# Substitutions in a minibinder for a Treponema YhgA-like protein

The target was a putative transposase, a YhgA-like domain-containing protein from Treponema.

Target sequence, possibly a single domain: MLIAEYDYDTDIAVQRQESLMIGIQQGIQQGFSNGSRQKALETACILKQLGDSVQKIVQATGLTSAEVEAIN

Starting binder: SEEERRVNELINLAKRLVRAEASEEEVRRELSKLSLGDRIIVLFTMYLMREAILEDYKKTGLASKKTIKASEKMVKFLRRELEEDLAEAEKLNN

The two are predicted to dock like this:
Amino acid sequence: MLIAEYDYDTDIAVQRQESLMIGIQQGIQQGFSNGSRQKALETACILKQLGDSVQKIVQATGLTSAEVEAIN
Amino acid sequence: SEEERRVNELINLAKRLVRAEASEEEVRRELSKLSLGDRIIVLFTMYLMREAILEDYKKTGLASKKTIKASEKMVKFLRRELEEDLAEAEKLNN
């Protein structure tokens, strides 16, 4: 009866660890969802206004140099 | 370069806060030590990580409602803090 909940609790703990790894990887790698890409562009725009270099913004956001340079 | 080193340090801070499942209060405390630009980088990185985690929770369907709700609350908090800092940075540029 509680076997399924117990198994889910164990599986949930493993899945949380895997989800943290995936989230960390996506936060560093390209492959954004549309929502994350929009936020990345907004963030890059502000970092550019703050005077940050293209290279710094690329590293911080995961956008390409071309994408960062295209921001007015 | 020193720029690359600093950005890596900020990303590593974000990773540490996500792995530790830091509370909103703990996040604010760590962010209070940072300049506006550094805060924006940490918040953006944490937001990306927490969004990806939440998407995976929903996709697998195995996370409890309580876990999903807490995750949604953290995503909303990070988004709000990031948007506030972005607005502040834009204001300083005027």

All structures and binding outcomes here were computed, not measured.

## Mutant 1: position 15

With proline in place of Lys15, affinity probably sank below the running best, the starting binder. The lysine, in the binder's first helix, had rested against target Ile24, and the mutant could not be placed reliably. Proline lacks a backbone hydrogen-bond donor and may have distorted the helix.

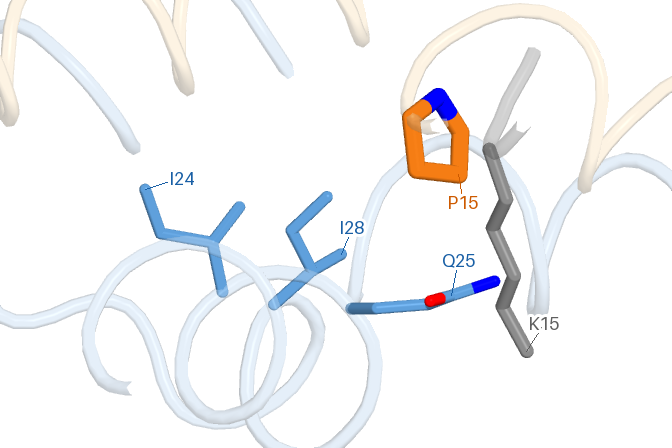
Proline (orange) in place of Lys15 (gray), with target Ile24, Gln25 and Ile28 (blue). Here and below, any dashes link polar atoms that lie close in one sampled model; the text follows the consensus of the predictions, so the two can differ.

## Mutant 2: positions 48 and 57

My guess was that lysine in place of Leu48, with asparagine in place of Tyr57, weakened binding. In the binder's third helix, Leu48 had lain against target Gly27 and Phe32, while Tyr57 grazed target Arg16 and Ser19. The new pose was uncertain. A charge beside phenylalanine may have been costly, though neither substitution was tested alone.

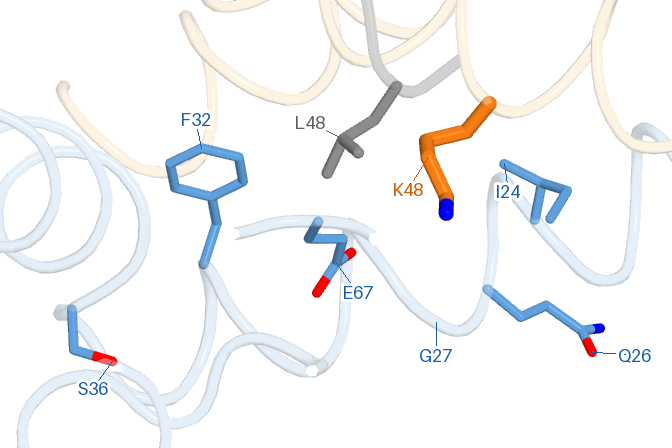
Lysine in place of Leu48, with target residues including Gly27 and Phe32.

## Mutant 3: positions 3 and 63

With serine in place of both Glu3 and Ala63, the mutant was predicted to perform far worse than the running best. Binder Glu3, in the first helix, had hydrogen-bonded to target Ser53 and leaned on target Lys56; the loop alanine had no lasting contact. No dependable pose emerged. Serine may have been too short to replace the glutamate.

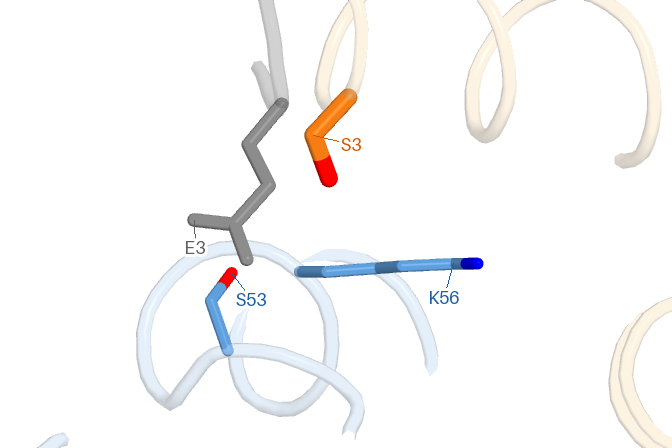
Serine in place of Glu3, with target Ser53 and Lys56.

## Mutant 4: position 44

Here's what tyrosine in place of Phe44 did: it lowered predicted affinity. From the binder's third helix, the phenylalanine had nestled among target Lys39, Ala40, Thr43 and Thr61. Adding just a hydroxyl left the pose unresolved, suggesting little tolerance for extra bulk or polarity there.

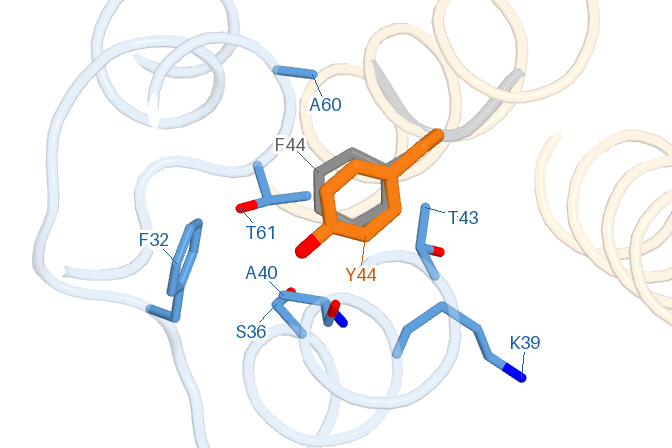
Tyrosine in place of Phe44, laid onto the earlier pose, with target residues including Lys39, Ala40, Thr43 and Thr61.

## Mutant 5: positions 19 and 44

With methionine in place of Arg19 and asparagine in place of Phe44, affinity probably fell far below the running best. Binder Arg19, in the first helix, had touched target Ile24. The complex could not be modelled convincingly. Small, polar asparagine plausibly underfilled the ring's site, but the methionine may also have contributed.

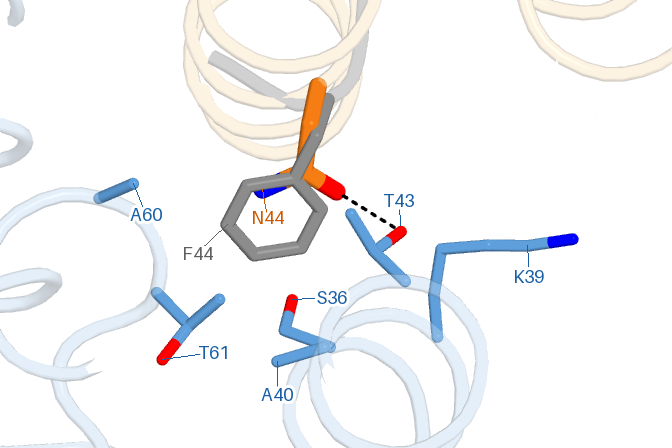
Asparagine in place of Phe44, with target residues including Lys39, Ala40, Thr43 and Thr61.

## Mutant 6: position 47

I expected that arginine in place of Tyr47 weakened binding. The binder's third-helix tyrosine had lain against target Lys39, and the mutant's placement was doubtful. An aromatic ring can cushion a lysine side chain, whereas arginine would bring a like charge.

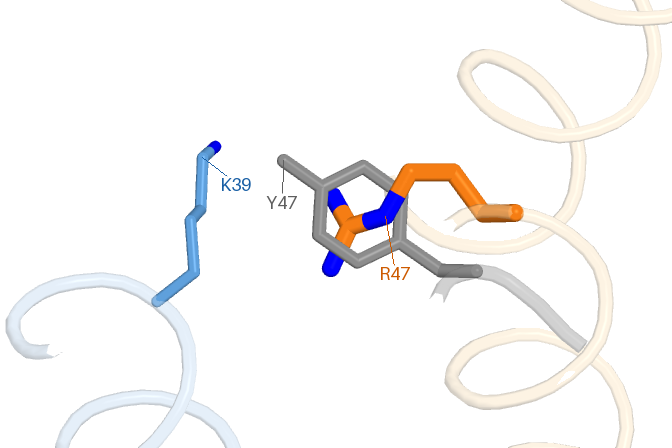
Arginine in place of Tyr47, with target Lys39.

## Mutant 7: positions 51 and 62

With glutamine in place of Glu51 and serine in place of Leu62, modelled performance was far worse than the running best's. Binder Glu51, in the third helix, had brushed target Ser36, and the loop leucine had met target Gln15. No trustworthy pose remained. Losing either the charge or the leucine's nonpolar surface could have mattered.

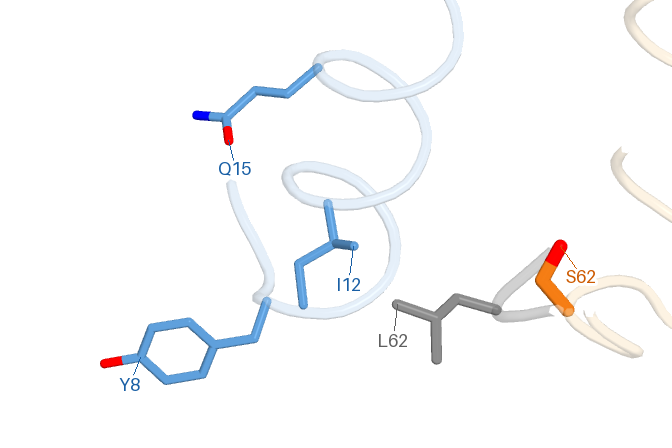
Serine in place of Leu62, with target Tyr8, Ile12 and Gln15.

## Mutant 8: positions 40 and 53

Lysine in place of Ile40, with glutamine in place of Ile53, sharply lowered predicted affinity. In the binder's third helix, Ile40 had skimmed target Thr43, Ile46, Leu47 and Leu50, while Ile53 pressed against target Leu20. The mutant had no clear placement, perhaps because both substitutions put polar groups against greasy surfaces.

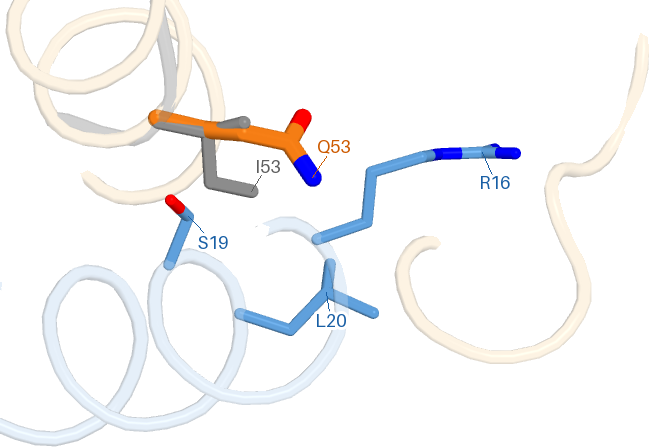
Glutamine in place of Ile53, laid onto the earlier pose, with target Arg16, Ser19 and Leu20.

## Mutant 9: positions 36 and 79

With isoleucine in place of Leu36 and glutamate in place of Arg79, affinity probably rose far above the running best. Binder position 36, in the third helix, made no stable target contact before or after. In the fourth helix, Arg79 had only grazed target Lys39, whereas glutamate formed a salt bridge with it. Binder Val18 also gained contact with target Met21.

Trading likely repulsion for attraction was a plausible explanation, although the substitutions were never separated. Both were carried forward.

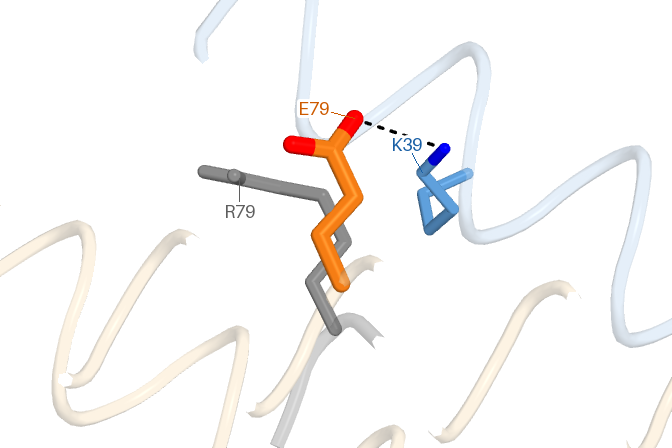
Glutamate in place of Arg79, with target Lys39.

## Mutant 10: positions 4 and 47

My guess was that lysine in place of Glu4, with methionine in place of Tyr47, greatly weakened binding. Binder Glu4, in the first helix, had touched target Gln59, with a backbone hydrogen bond between them. The new pose was unreliable. As in mutant 6, the ring beside target Lys39 was gone, but the charge reversal might also have hurt.

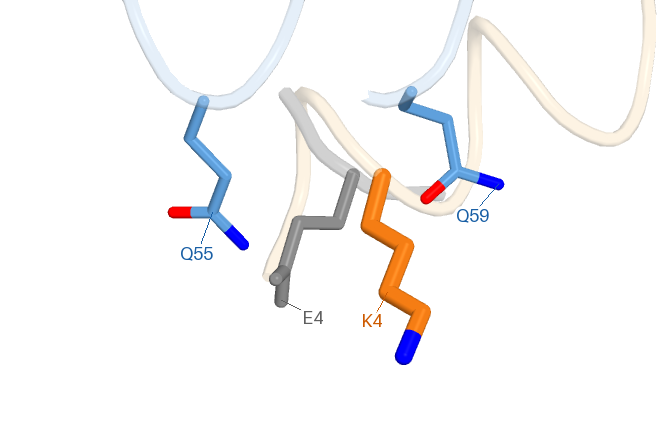
Lysine in place of Glu4, with target Gln55 and Gln59.

## Mutant 11: position 50

With tyrosine in place of Arg50, the mutant was predicted to perform worse than the running best. The binder's third-helix arginine had only brushed target Gln17, and tyrosine found no consistent partner. So small a change in contacts did not explain the result.

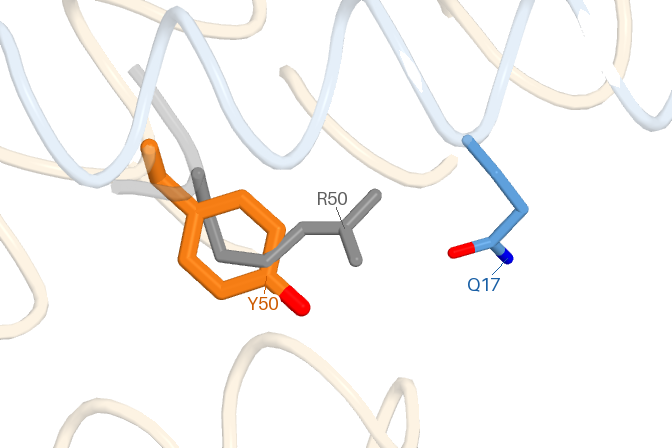
Tyrosine in place of Arg50, with target Gln17.

## Mutant 12: position 83

Here's what aspartate in place of Glu83 did: it raised predicted affinity. Both acids, in the binder's fourth helix, formed a salt bridge with target Lys39 and sat near the like-charged target Glu42. Elsewhere, binder Leu48 gained contact with target Ile24, and binder Thr67 hydrogen-bonded to target Asp9.

The shorter side chain may have let the binder settle differently, but its own contacts offered no explanation. This mutant became the running best.

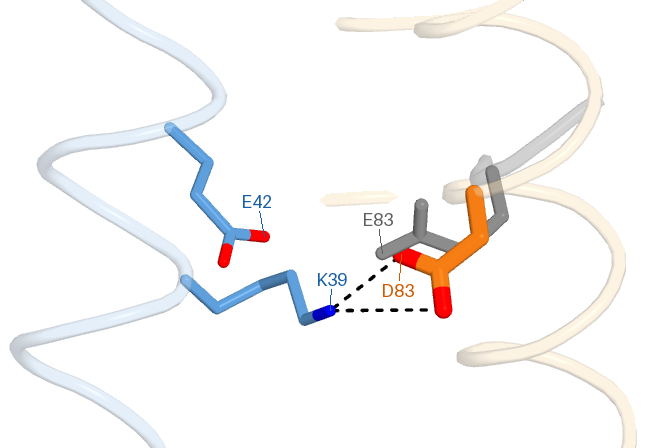
Aspartate in place of Glu83, with target Lys39 and Glu42.

## Mutant 13: positions 15 and 37

With methionine in place of Lys15 and serine in place of Gly37, affinity probably climbed above the running best. Binder Lys15 had by then been resting on target Met21; methionine also reached target Ile22 and Gln25. In the binder's third helix, Gly37 had skimmed target Leu47 and Leu50, whereas serine hydrogen-bonded to target Asp52. Binder Ile53 gained contact with target Met21 too.

An uncharged chain on a largely nonpolar patch and a hydroxyl beside an acid could each have helped. Both were kept.

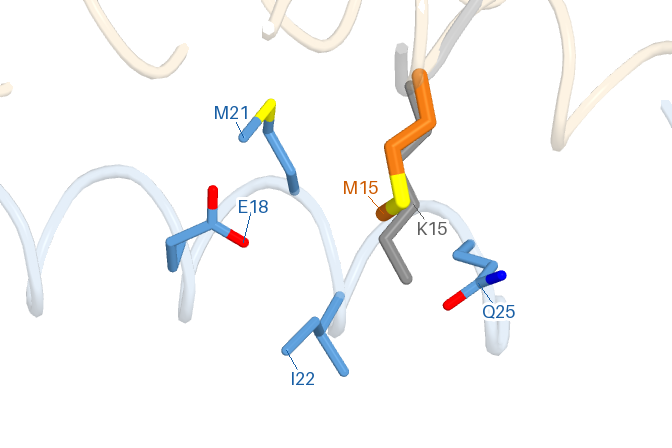
Methionine in place of Lys15, with target Glu18, Met21, Ile22 and Gln25.

## Mutant 14: positions 12 and 44

I expected that threonine in place of Asn12, with lysine in place of Phe44, weakened binding severely. Binder Asn12, in the first helix, had hydrogen-bonded to target Gln25, and binder Phe44 had still occupied its site. No credible pose emerged. Threonine may have broken that bond, while lysine would replace the ring with a like charge near target Lys39.

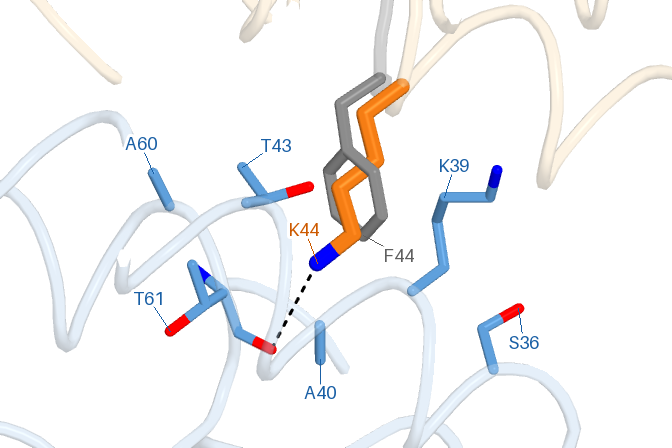
Lysine in place of Phe44, with target residues including Lys39, Ala40, Thr43 and Thr61.

## Mutant 15: positions 11 and 68

With glutamine in place of Ile11 and valine in place of Ile68, modelled performance was worse than the running best's. The binder's first-helix isoleucine had leaned on target Gln25; glutamine instead hydrogen-bonded to the backbone of target Gln59. Binder position 68, in the fourth helix, had no regular target contact either way. The new bond may not have repaid the lost packing, or valine may have loosened the binder itself.

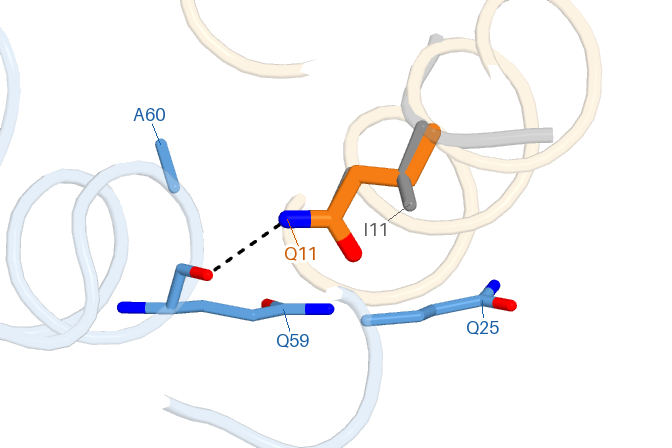
Glutamine in place of Ile11, with target Gln25, Gln59 and Ala60.

## Mutant 16: positions 44 and 90

Glutamate in place of Phe44, with serine in place of Glu90, lowered predicted affinity steeply. Binder Glu90, in the fourth helix, had lain against target Ile46, and the mutant's pose was indeterminate. Even a charge complementary to target Lys39 apparently could not replace the ring, though the serine may have shared responsibility.

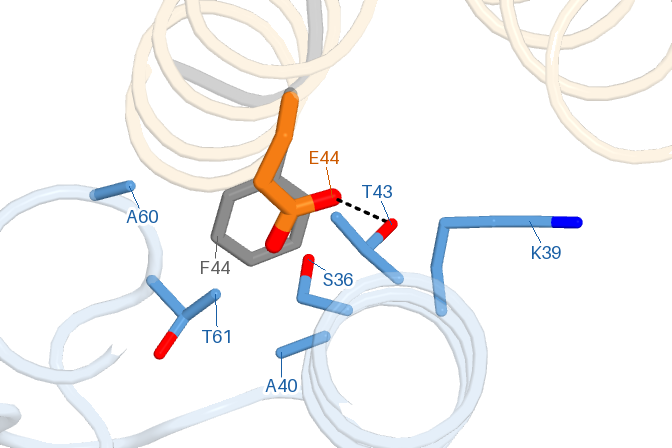
Glutamate in place of Phe44, with target residues including Lys39, Ala40, Thr43 and Thr61.

## The final design and what the predictions favored

Mutant 13 was the overall best, with a confidently modelled interface and far better predicted binding than the starting binder. It carried Met15, Ile36, Ser37, Glu79 and Asp83.

Final binder: SEEERRVNELINLAMRLVRAEASEEEVRRELSKLSISDRIIVLFTMYLMREAILEDYKKTGLASKKTIKASEKMVKFLERELDEDLAEAEKLNN

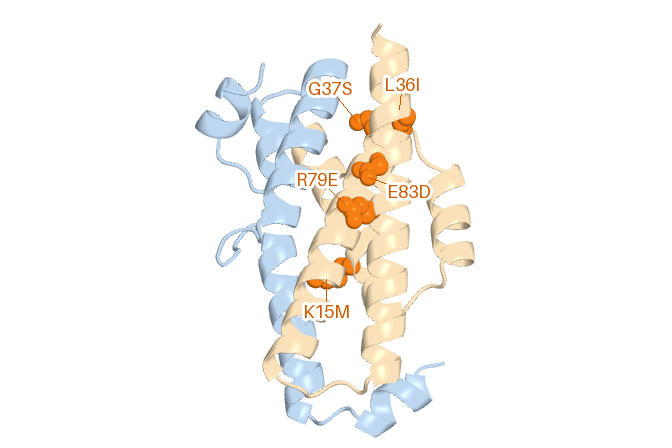
The final complex, with the target pale blue, the binder pale orange and side chains differing from the start as orange spheres.

The predictions favored phenylalanine at binder position 44, among target Lys39, Ala40, Thr43 and Thr61. Every mutant replacing it fared worse, though only tyrosine was tested alone. Around target Lys39, they favored the binder's Tyr47 ring and acids at positions 79 and 83, with aspartate preferred at 83.

With support from paired substitutions only, they favored nonpolar binder side chains at position 15 against target Met21 and Ile22, at 11 against Gln25, at 40 against Leu47, at 48 against Ile24 and Phe32, at 53 against Met21, and at 62 against Ile12. On the same footing, they favored hydrogen bonds from binder Glu3, Asn12 and Ser37 to target Ser53, Gln25 and Asp52, respectively.

The predictions argued for avoiding proline at binder position 15, tyrosine at 50, positive charge near target Lys39, and polar replacements for the binder's nonpolar contacts.